# Shaping a minibinder for an archaeal thioredoxin-like protein

The target is an archaeal thioredoxin-like fold domain-containing protein, or possibly one domain of it: MKIKVIGSGCPTCTKLHQWVVKLKEEGKINADVEYSKDINELIELGVMGSPALVIDGKVANVGMPENEEKLLNIIKKSSK

The starting design is an 89-residue minibinder: SEEDEREYQRIAGKFFDAVYAFMELVKENPEGDREKKKAYVRALVRYLREIARLGFPEKARKLYRMLRAFVRELTGDEELERILEEFLQ

Backbone model:
């Protein structure tokens, strides 16, 4: 499973990335995690908003999840 | 140029952050805050114009088309769409 966080580099974008990394370090998810500041990737995906959570090439969420539990559920729902 | 690309990325980043903030405003206040919503749309138009003037008019036009569809779907508010169309002159 590949997880990419795409964002502007703002504090919210960085925090989302940190939450994904934390979930991986805690053993709750098994994924390769990447962070990208290339805004052209948002345009290519047709996403209106930042940050974007992309799982295996598909947009799973736009913006900041309410908390880490919500983030974990989004990731689990997107994986098989 | 590399400097122009870097500045484009900075402005585009602000644009996308503002789009998300606008969406949050609309979802929290579907019927209210009309002047605040207009202010957000005007700021988005300014970002698009800045991208075009920086030397990226095709990127600005693509972002405008994406934004226009998004604002229409999100709000259905003809006045917000009319303000957005000011980008076209």
């Amino acid at each position: 499973m590949k997880i990419k966080v795409i964002g502007s580099g703002c504090p919210t974008c960085t925090k989302l990335h940190q939450w994904v990394v934390k979930l991986k370090e805690e053993g709750k998810i098994n994924a390769d995690v990447e962070y990208s500041k290339d805004i052209n990737e948002l345009i290519e995906l047709g996403v209106m908003g930042s940050p974007a959570l992309v799982i295996d090439g598909k947009v799973a969420n736009v913006g900041m999840p309410e908390n880490e539990e919500k983030l974990l559920n989004i990731i689990k729902k997107s994986s098989k | 140029s590399e400097e122009d690309e870097r500045e484009y990325q900075r402005i585009a980043g602000k644009f996308f952050d503002a789009v998300y903030a606008f969406m949050e405003l609309v979802k929290e206040n579907p019927e209210g805050d009309r002047e605040k919503k207009k202010a957000y749309v005007r700021a988005l138009v300014r970002y698009l114009r800045e991208i075009a003037r920086l030397g990226f008019p095709e990127k600005a036009r693509k972002l405008y088309r994406m934004l226009r569809a998004f604002v229409r779907e999100l709000t259905g508010d003809e006045e917000l769409e009319r303000i957005l169309e000011e980008f076209l002159q």

The site includes a target helix bearing I39, N40, L42 and I43, followed by a loop from G46 to S50 that presents M48. Nearby lie the target's S8, C10 and D38 and its stretch from V62 to M64. The binder meets this surface with helices 1 and 3.

All structures and binding outcomes here are computed, so however believable they seem, they remain unmeasured predictions. Each round makes replacements in the running best, initially the starting design, and is compared with it. Residues belong to the binder unless assigned to the target.

## Along helix 1

What does E5K/A12T do, given that E5 grazes target N40 and A12 rests against target I39? Predicted binding is weaker, so the starting design stays. K5 finds no lasting partner, T12 still meets I39, and K59 loses its hydrogen bond to target N40. Threonine may crowd a tight spot, or the new lysine may repel K59, but the pair leaves the cause open.

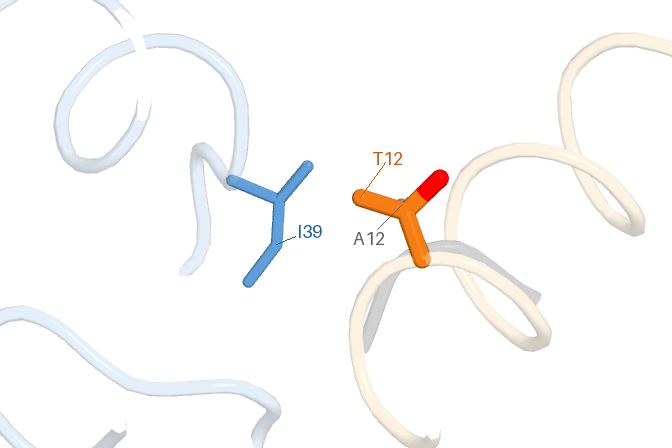
A12T beside target I39, with the old side chain gray, the new one orange and target residues blue. Here and below, any dashes link polar atoms that lie close in one sampled model; a bond that most other predictions lack is treated as absent in the text.

Y8 hydrogen-bonds to target N40, while M23 has no steady contact with the target. How does Y8F/M23R fare? It is expected to help, and it becomes the running best. F8 only brushes target N40 and I43, R23 just reaches target V62, and E5 now bonds to N40, though close to the like charge of target D38. Removing the hydroxyl may free N40 for another partner, and arginine may extend the interface. Neither replacement can be credited alone.

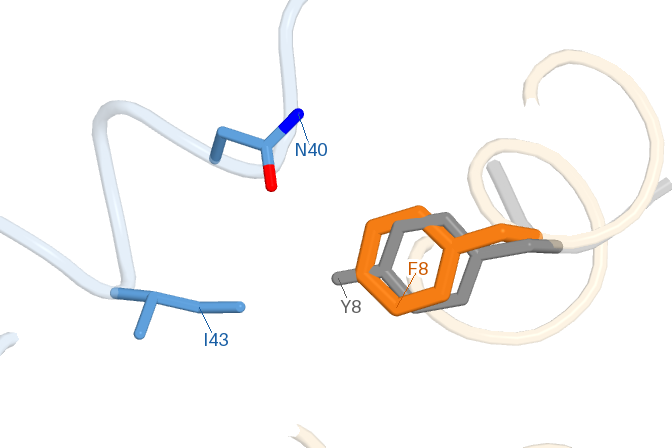
Y8F with target N40 and I43.

## Helix 3 against target I43 and M48

F70 lies against target M48. What follows from F70E? The replacement is expected to hurt and is dropped. E70 still touches M48, so the likely problem is chemical: a carboxylate gives up favorable contact with water to sit beside a nonpolar methionine, whereas an aromatic ring suits that neighbor.

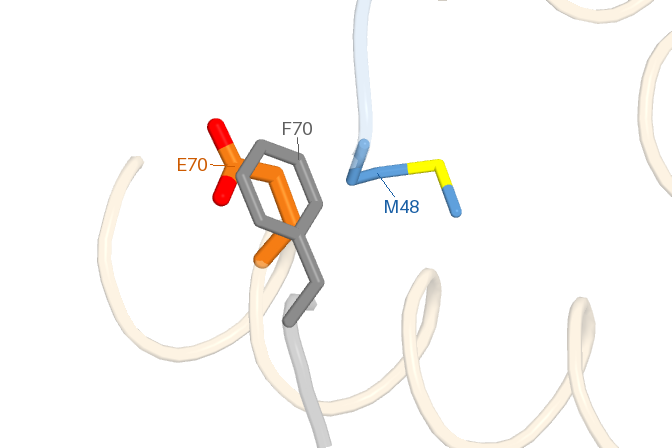
F70E next to target M48.

How about R23H/M66I, where R23 skims target V62 and M66 covers target I43, G46 and M48? This round weakens predicted binding. H23 makes no stable contact, I66 keeps G46 and M48 but loses I43, and D17 gives up a hydrogen bond to target S50. Both new side chains are shorter, so lost reach is a plausible cause at either position.

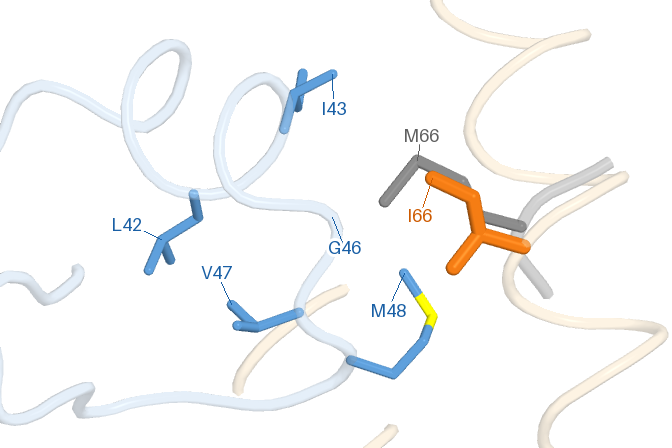
M66I among target L42, I43, G46, V47 and M48.

K62 and L63 both lean on target I43. Where does K62M/L63G leave the design? Predicted binding is weaker than in the running best. M62 scarcely meets I43 and the new glycine has no steady target contact, although F8 now settles against I43. Glycine removes nonpolar surface and tends to loosen helices, which makes it the likelier culprit, though it is not tested alone.

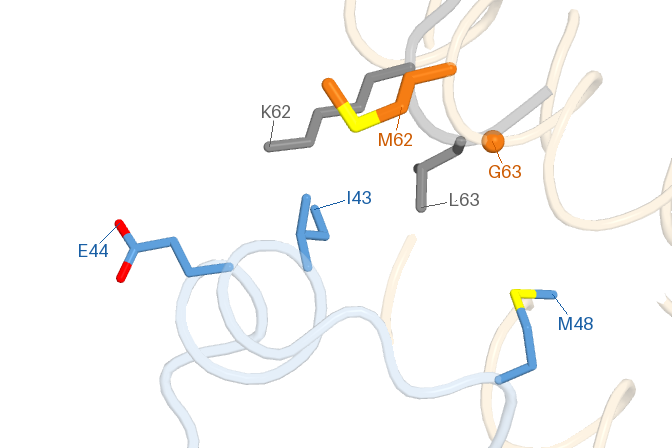
K62M/L63G with target I43, E44 and M48.

## Around the target's loops and N40

Y20 sits on target G63 and hydrogen-bonds to the backbone of target M64. What happens with Y20G? Predicted binding is about the same, and the running best keeps its tyrosine. Glycine loses both contacts, while F16 gains one with target S50 and M66 one with target V47. These may compensate, or the ring may contribute less than its contacts suggest.

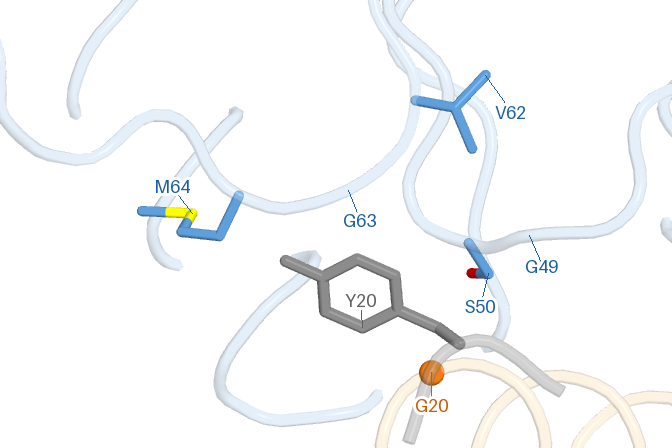
Y20G with target G49, S50, V62, G63 and M64.

What of L67Y, at a leucine that presses on target M48? It is expected to hurt. Y67 still meets M48, and the contacts offer no explanation. One possibility is that an aromatic ring fits this space less comfortably than leucine.

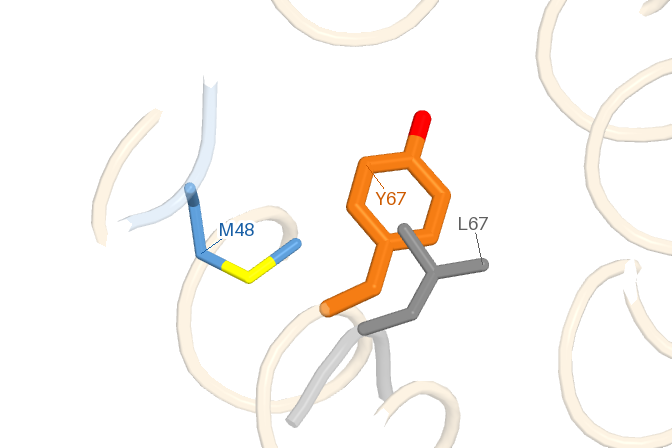
L67Y beside target M48.

E5 and K59 each hydrogen-bond to target N40, and E5 also lies near the negative charge of target D38. Which way does E5Q/K59E tip the balance? Toward weaker predicted binding. Neither new residue holds a target contact, so the like-charge pairing disappears along with both bonds. Those bonds probably outweigh any relief from repulsion.

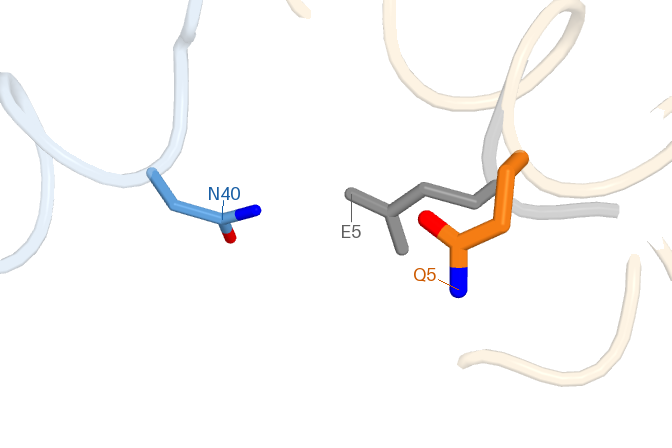
E5Q near target N40.

## The surface from target I39 to S50

M66 spans target I43, G46 and M48. What does M66R bring? Predicted binding is far stronger, and M66R joins Y8F/M23R in the running best. R66 stays against M48 and hydrogen-bonds to the backbone of I43. Elsewhere, F16 gains a backbone-to-backbone bond with target S50, D17 meets target C10 and V19 meets target G49, while some contacts lapse, including that of F16 with M48.

Arginine probably suits this position because its hydrocarbon stem can cover methionine while its tip donates a hydrogen bond to a backbone carbonyl. The changes along helix 1 suggest that the binder also seats differently.

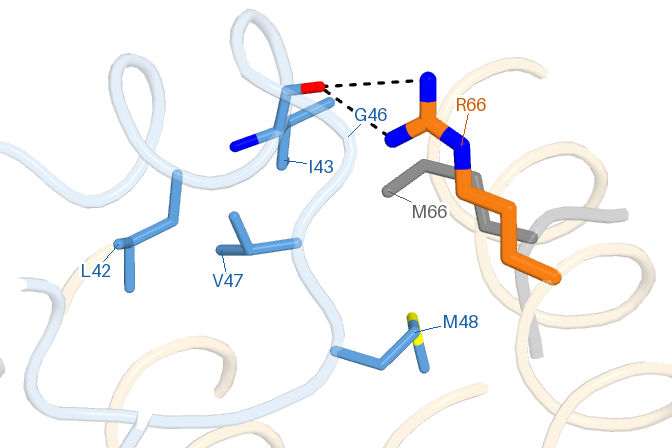
M66R among target L42, I43, G46, V47 and M48.

F16 nestles among target I39, L42, I43 and G49, and Y20 contacts target G63 and M64. How does F16Y/Y20E compare? The pair is expected to hurt. Y16 keeps those neighbors, adds target V47 and M48, and bonds to the V47 backbone. E20 touches target S50 and G63 but not M64, and D17 loses its bond to S50. Burying a hydroxyl or placing another acid near D17 could be responsible, so added contacts need not mean a better design.

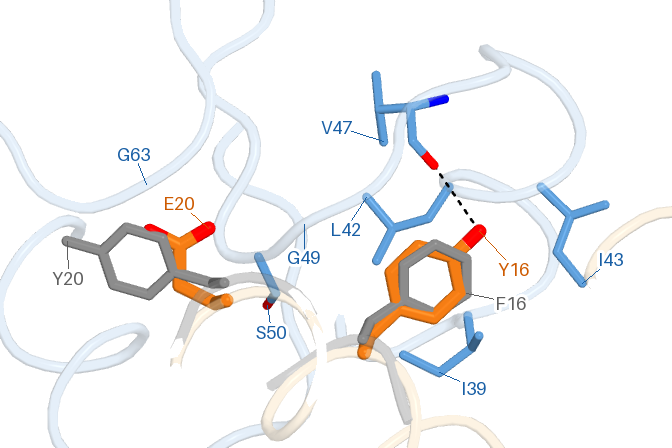
F16Y/Y20E with target I39, L42, I43, V47, G49, S50 and G63.

D17 hydrogen-bonds to target S8 and S50 and touches target C10, whereas A69 has no regular target partner. What comes of D17E/A69R? Predicted binding weakens. E17 retains S8 and C10 but loses the S50 bond, and R69 finds nothing to hold. Glutamate's extra carbon may carry its carboxylate past the point where it can bridge both serines, although an effect of R69 cannot be excluded.

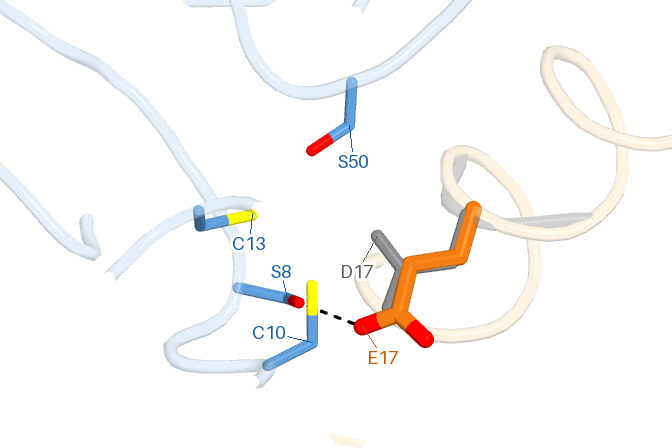
D17E with target S8, C10, C13 and S50.

With L63 against target I43 and L67 against target M48, what is the effect of L63V/L67F? It is expected to hurt. Both new residues keep those partners, but F15 parts from target M48 and Y20 no longer rests on target M64. Shrinking one side chain while enlarging its neighbor may disturb the fit. The outcome agrees with L67Y in suggesting that rings are awkward at position 67.

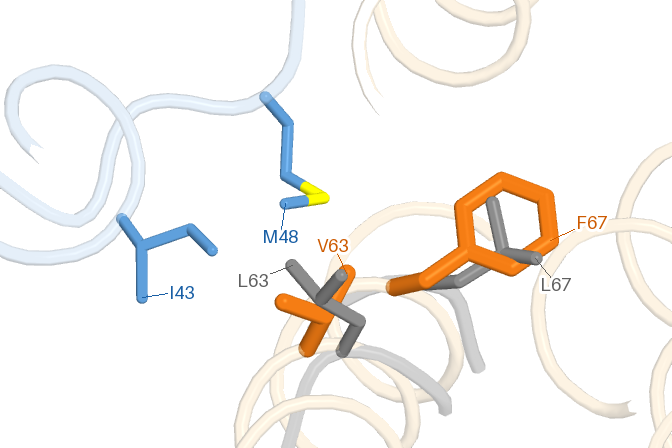
L63V/L67F beside target I43 and M48.

## The middle of helix 1

What happens under D17E/R23K, when D17 bridges target S8 and S50 and R23 now bonds to the backbone of target V62? Predicted binding is far weaker. E17 again misses S50, K23 has no steady contact, and F16 loses its backbone bond to S50. V19 also leaves target G49. The drop is larger than with D17E/A69R, hinting that arginine's reach and forked tip matter at position 23 beyond its charge.

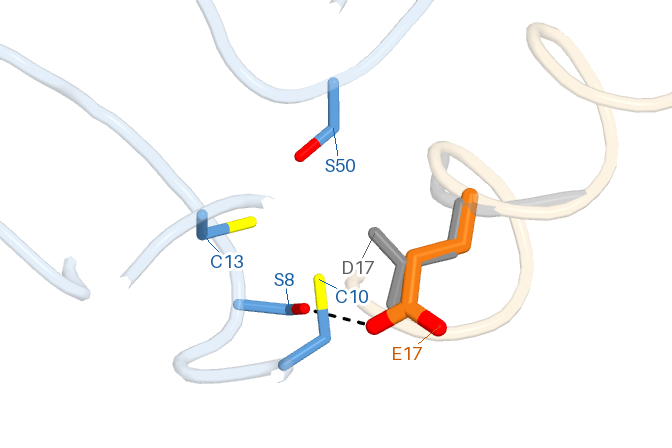
D17E shown against target S8, C10, C13 and S50.

The F16 ring meets target I39, L42, I43 and G49, while its backbone bonds to target S50. How does F16S turn out? This single replacement is expected to hurt greatly. The backbone bond survives, but all of that packing is lost. Serine is presumably too small and polar to cover the hydrophobic patch, which points to the ring as a main anchor.

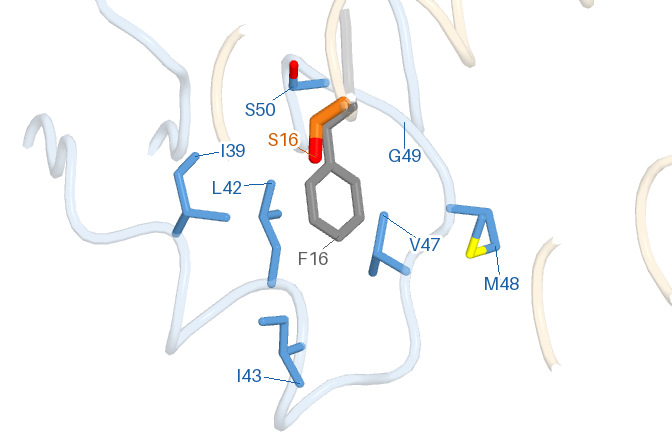
F16S among target I39, L42, I43, V47, M48, G49 and S50.

And Y20S, at the tyrosine that lies on target G63 and M64 and bonds to the M64 backbone? Predicted binding is essentially unchanged, and the replacement is not carried forward. S20 bonds to the backbone of target S50 instead, while R23 switches from the backbone of target V62 to that of M48. As with glycine, the interface seems able to adjust to losing this ring.

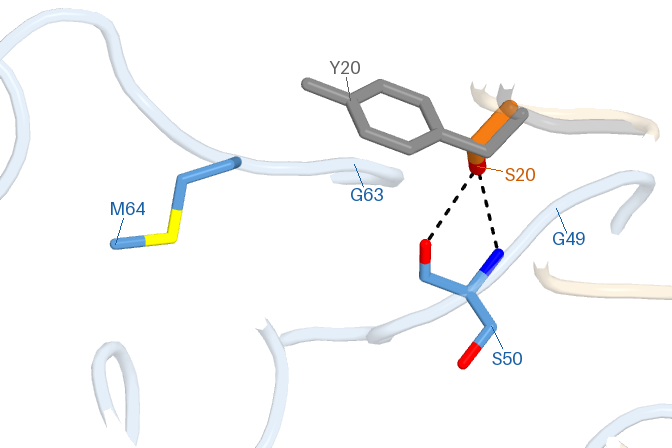
Y20S with target G49, S50, G63 and M64.

V19 touches target M48 and G49, next to Y20 on target G63 and M64. What does V19A/Y20F do? It makes predicted binding much weaker. A19 keeps only M48 and F20 only G63. R66 and L67 both lose target M48, and the backbone bond from F16 to target S50 goes too. Since position 20 tolerates glycine and serine, suspicion falls on the loss of valine's bulk, though V19A is never isolated.

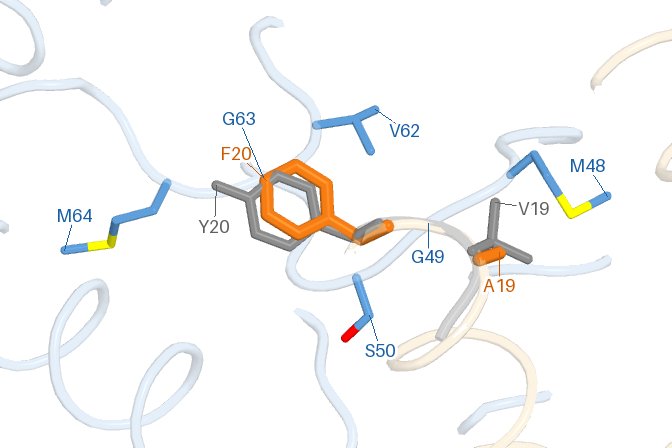
V19A/Y20F with target M48, G49, S50, V62, G63 and M64.

## Away from the interface

Q89 sits in a loop and has no lasting contact with the target. Does Q89N alter anything? Predicted binding stays about level, and the running best keeps glutamine. N89 likewise finds no partner, as seems reasonable for a similar side chain far from the site.

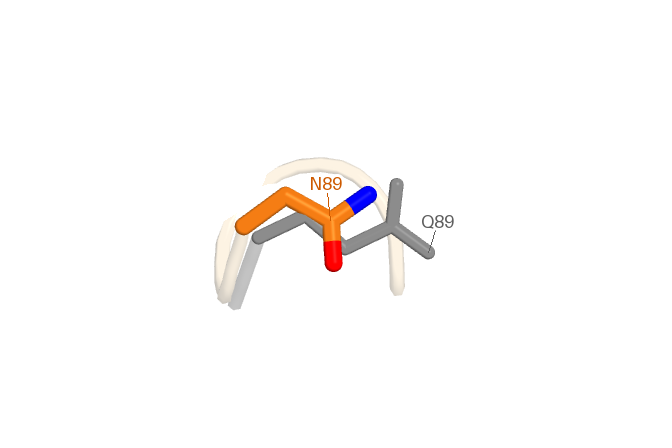
Q89N, with no target residue near enough to draw.

## The interface as a whole

The best design overall carries Y8F/M23R/M66R. Its predicted binding is far stronger than that of the start, and its interface is modelled with confidence.

Its sequence is: SEEDEREFQRIAGKFFDAVYAFRELVKENPEGDREKKKAYVRALVRYLREIARLGFPEKARKLYRRLRAFVRELTGDEELERILEEFLQ

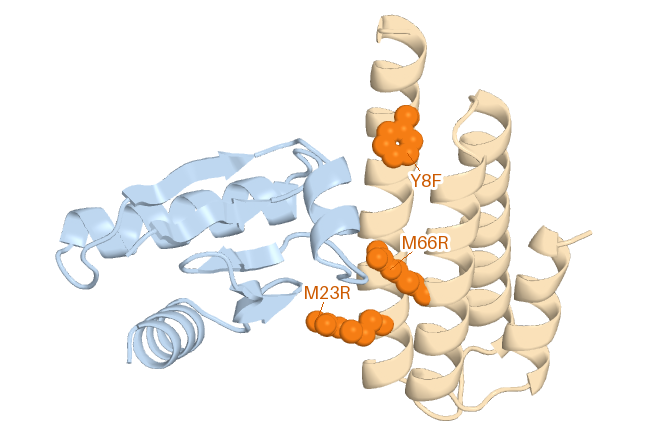
The final complex, with the target pale blue, the binder pale orange and the side chains of Y8F/M23R/M66R as orange spheres.

The predictions favor a nonpolar center. Phenylalanine at binder position 16 covers target I39, L42 and I43, flanked by a small A12 and by L63. Target M48 is best surrounded by F15, V19, L67 and F70, together with an arginine at 66 that also reaches the backbone of target I43.

Around that center, they favor polar side chains of matching length: aspartate at 17 between target S8 and S50, E5 and K59 at target N40, and arginine at 23 toward the backbone of target V62. These preferences rest on paired replacements, as does that for F8, so they are less certain. Position 20 accepts small residues with little predicted change.

The clearest things to avoid are a small polar residue at 16, an acid at 70 and tyrosine at 67. The paired rounds also argue against lengthening D17, shrinking V19 or L63, and giving up the hydrogen bonds to target N40.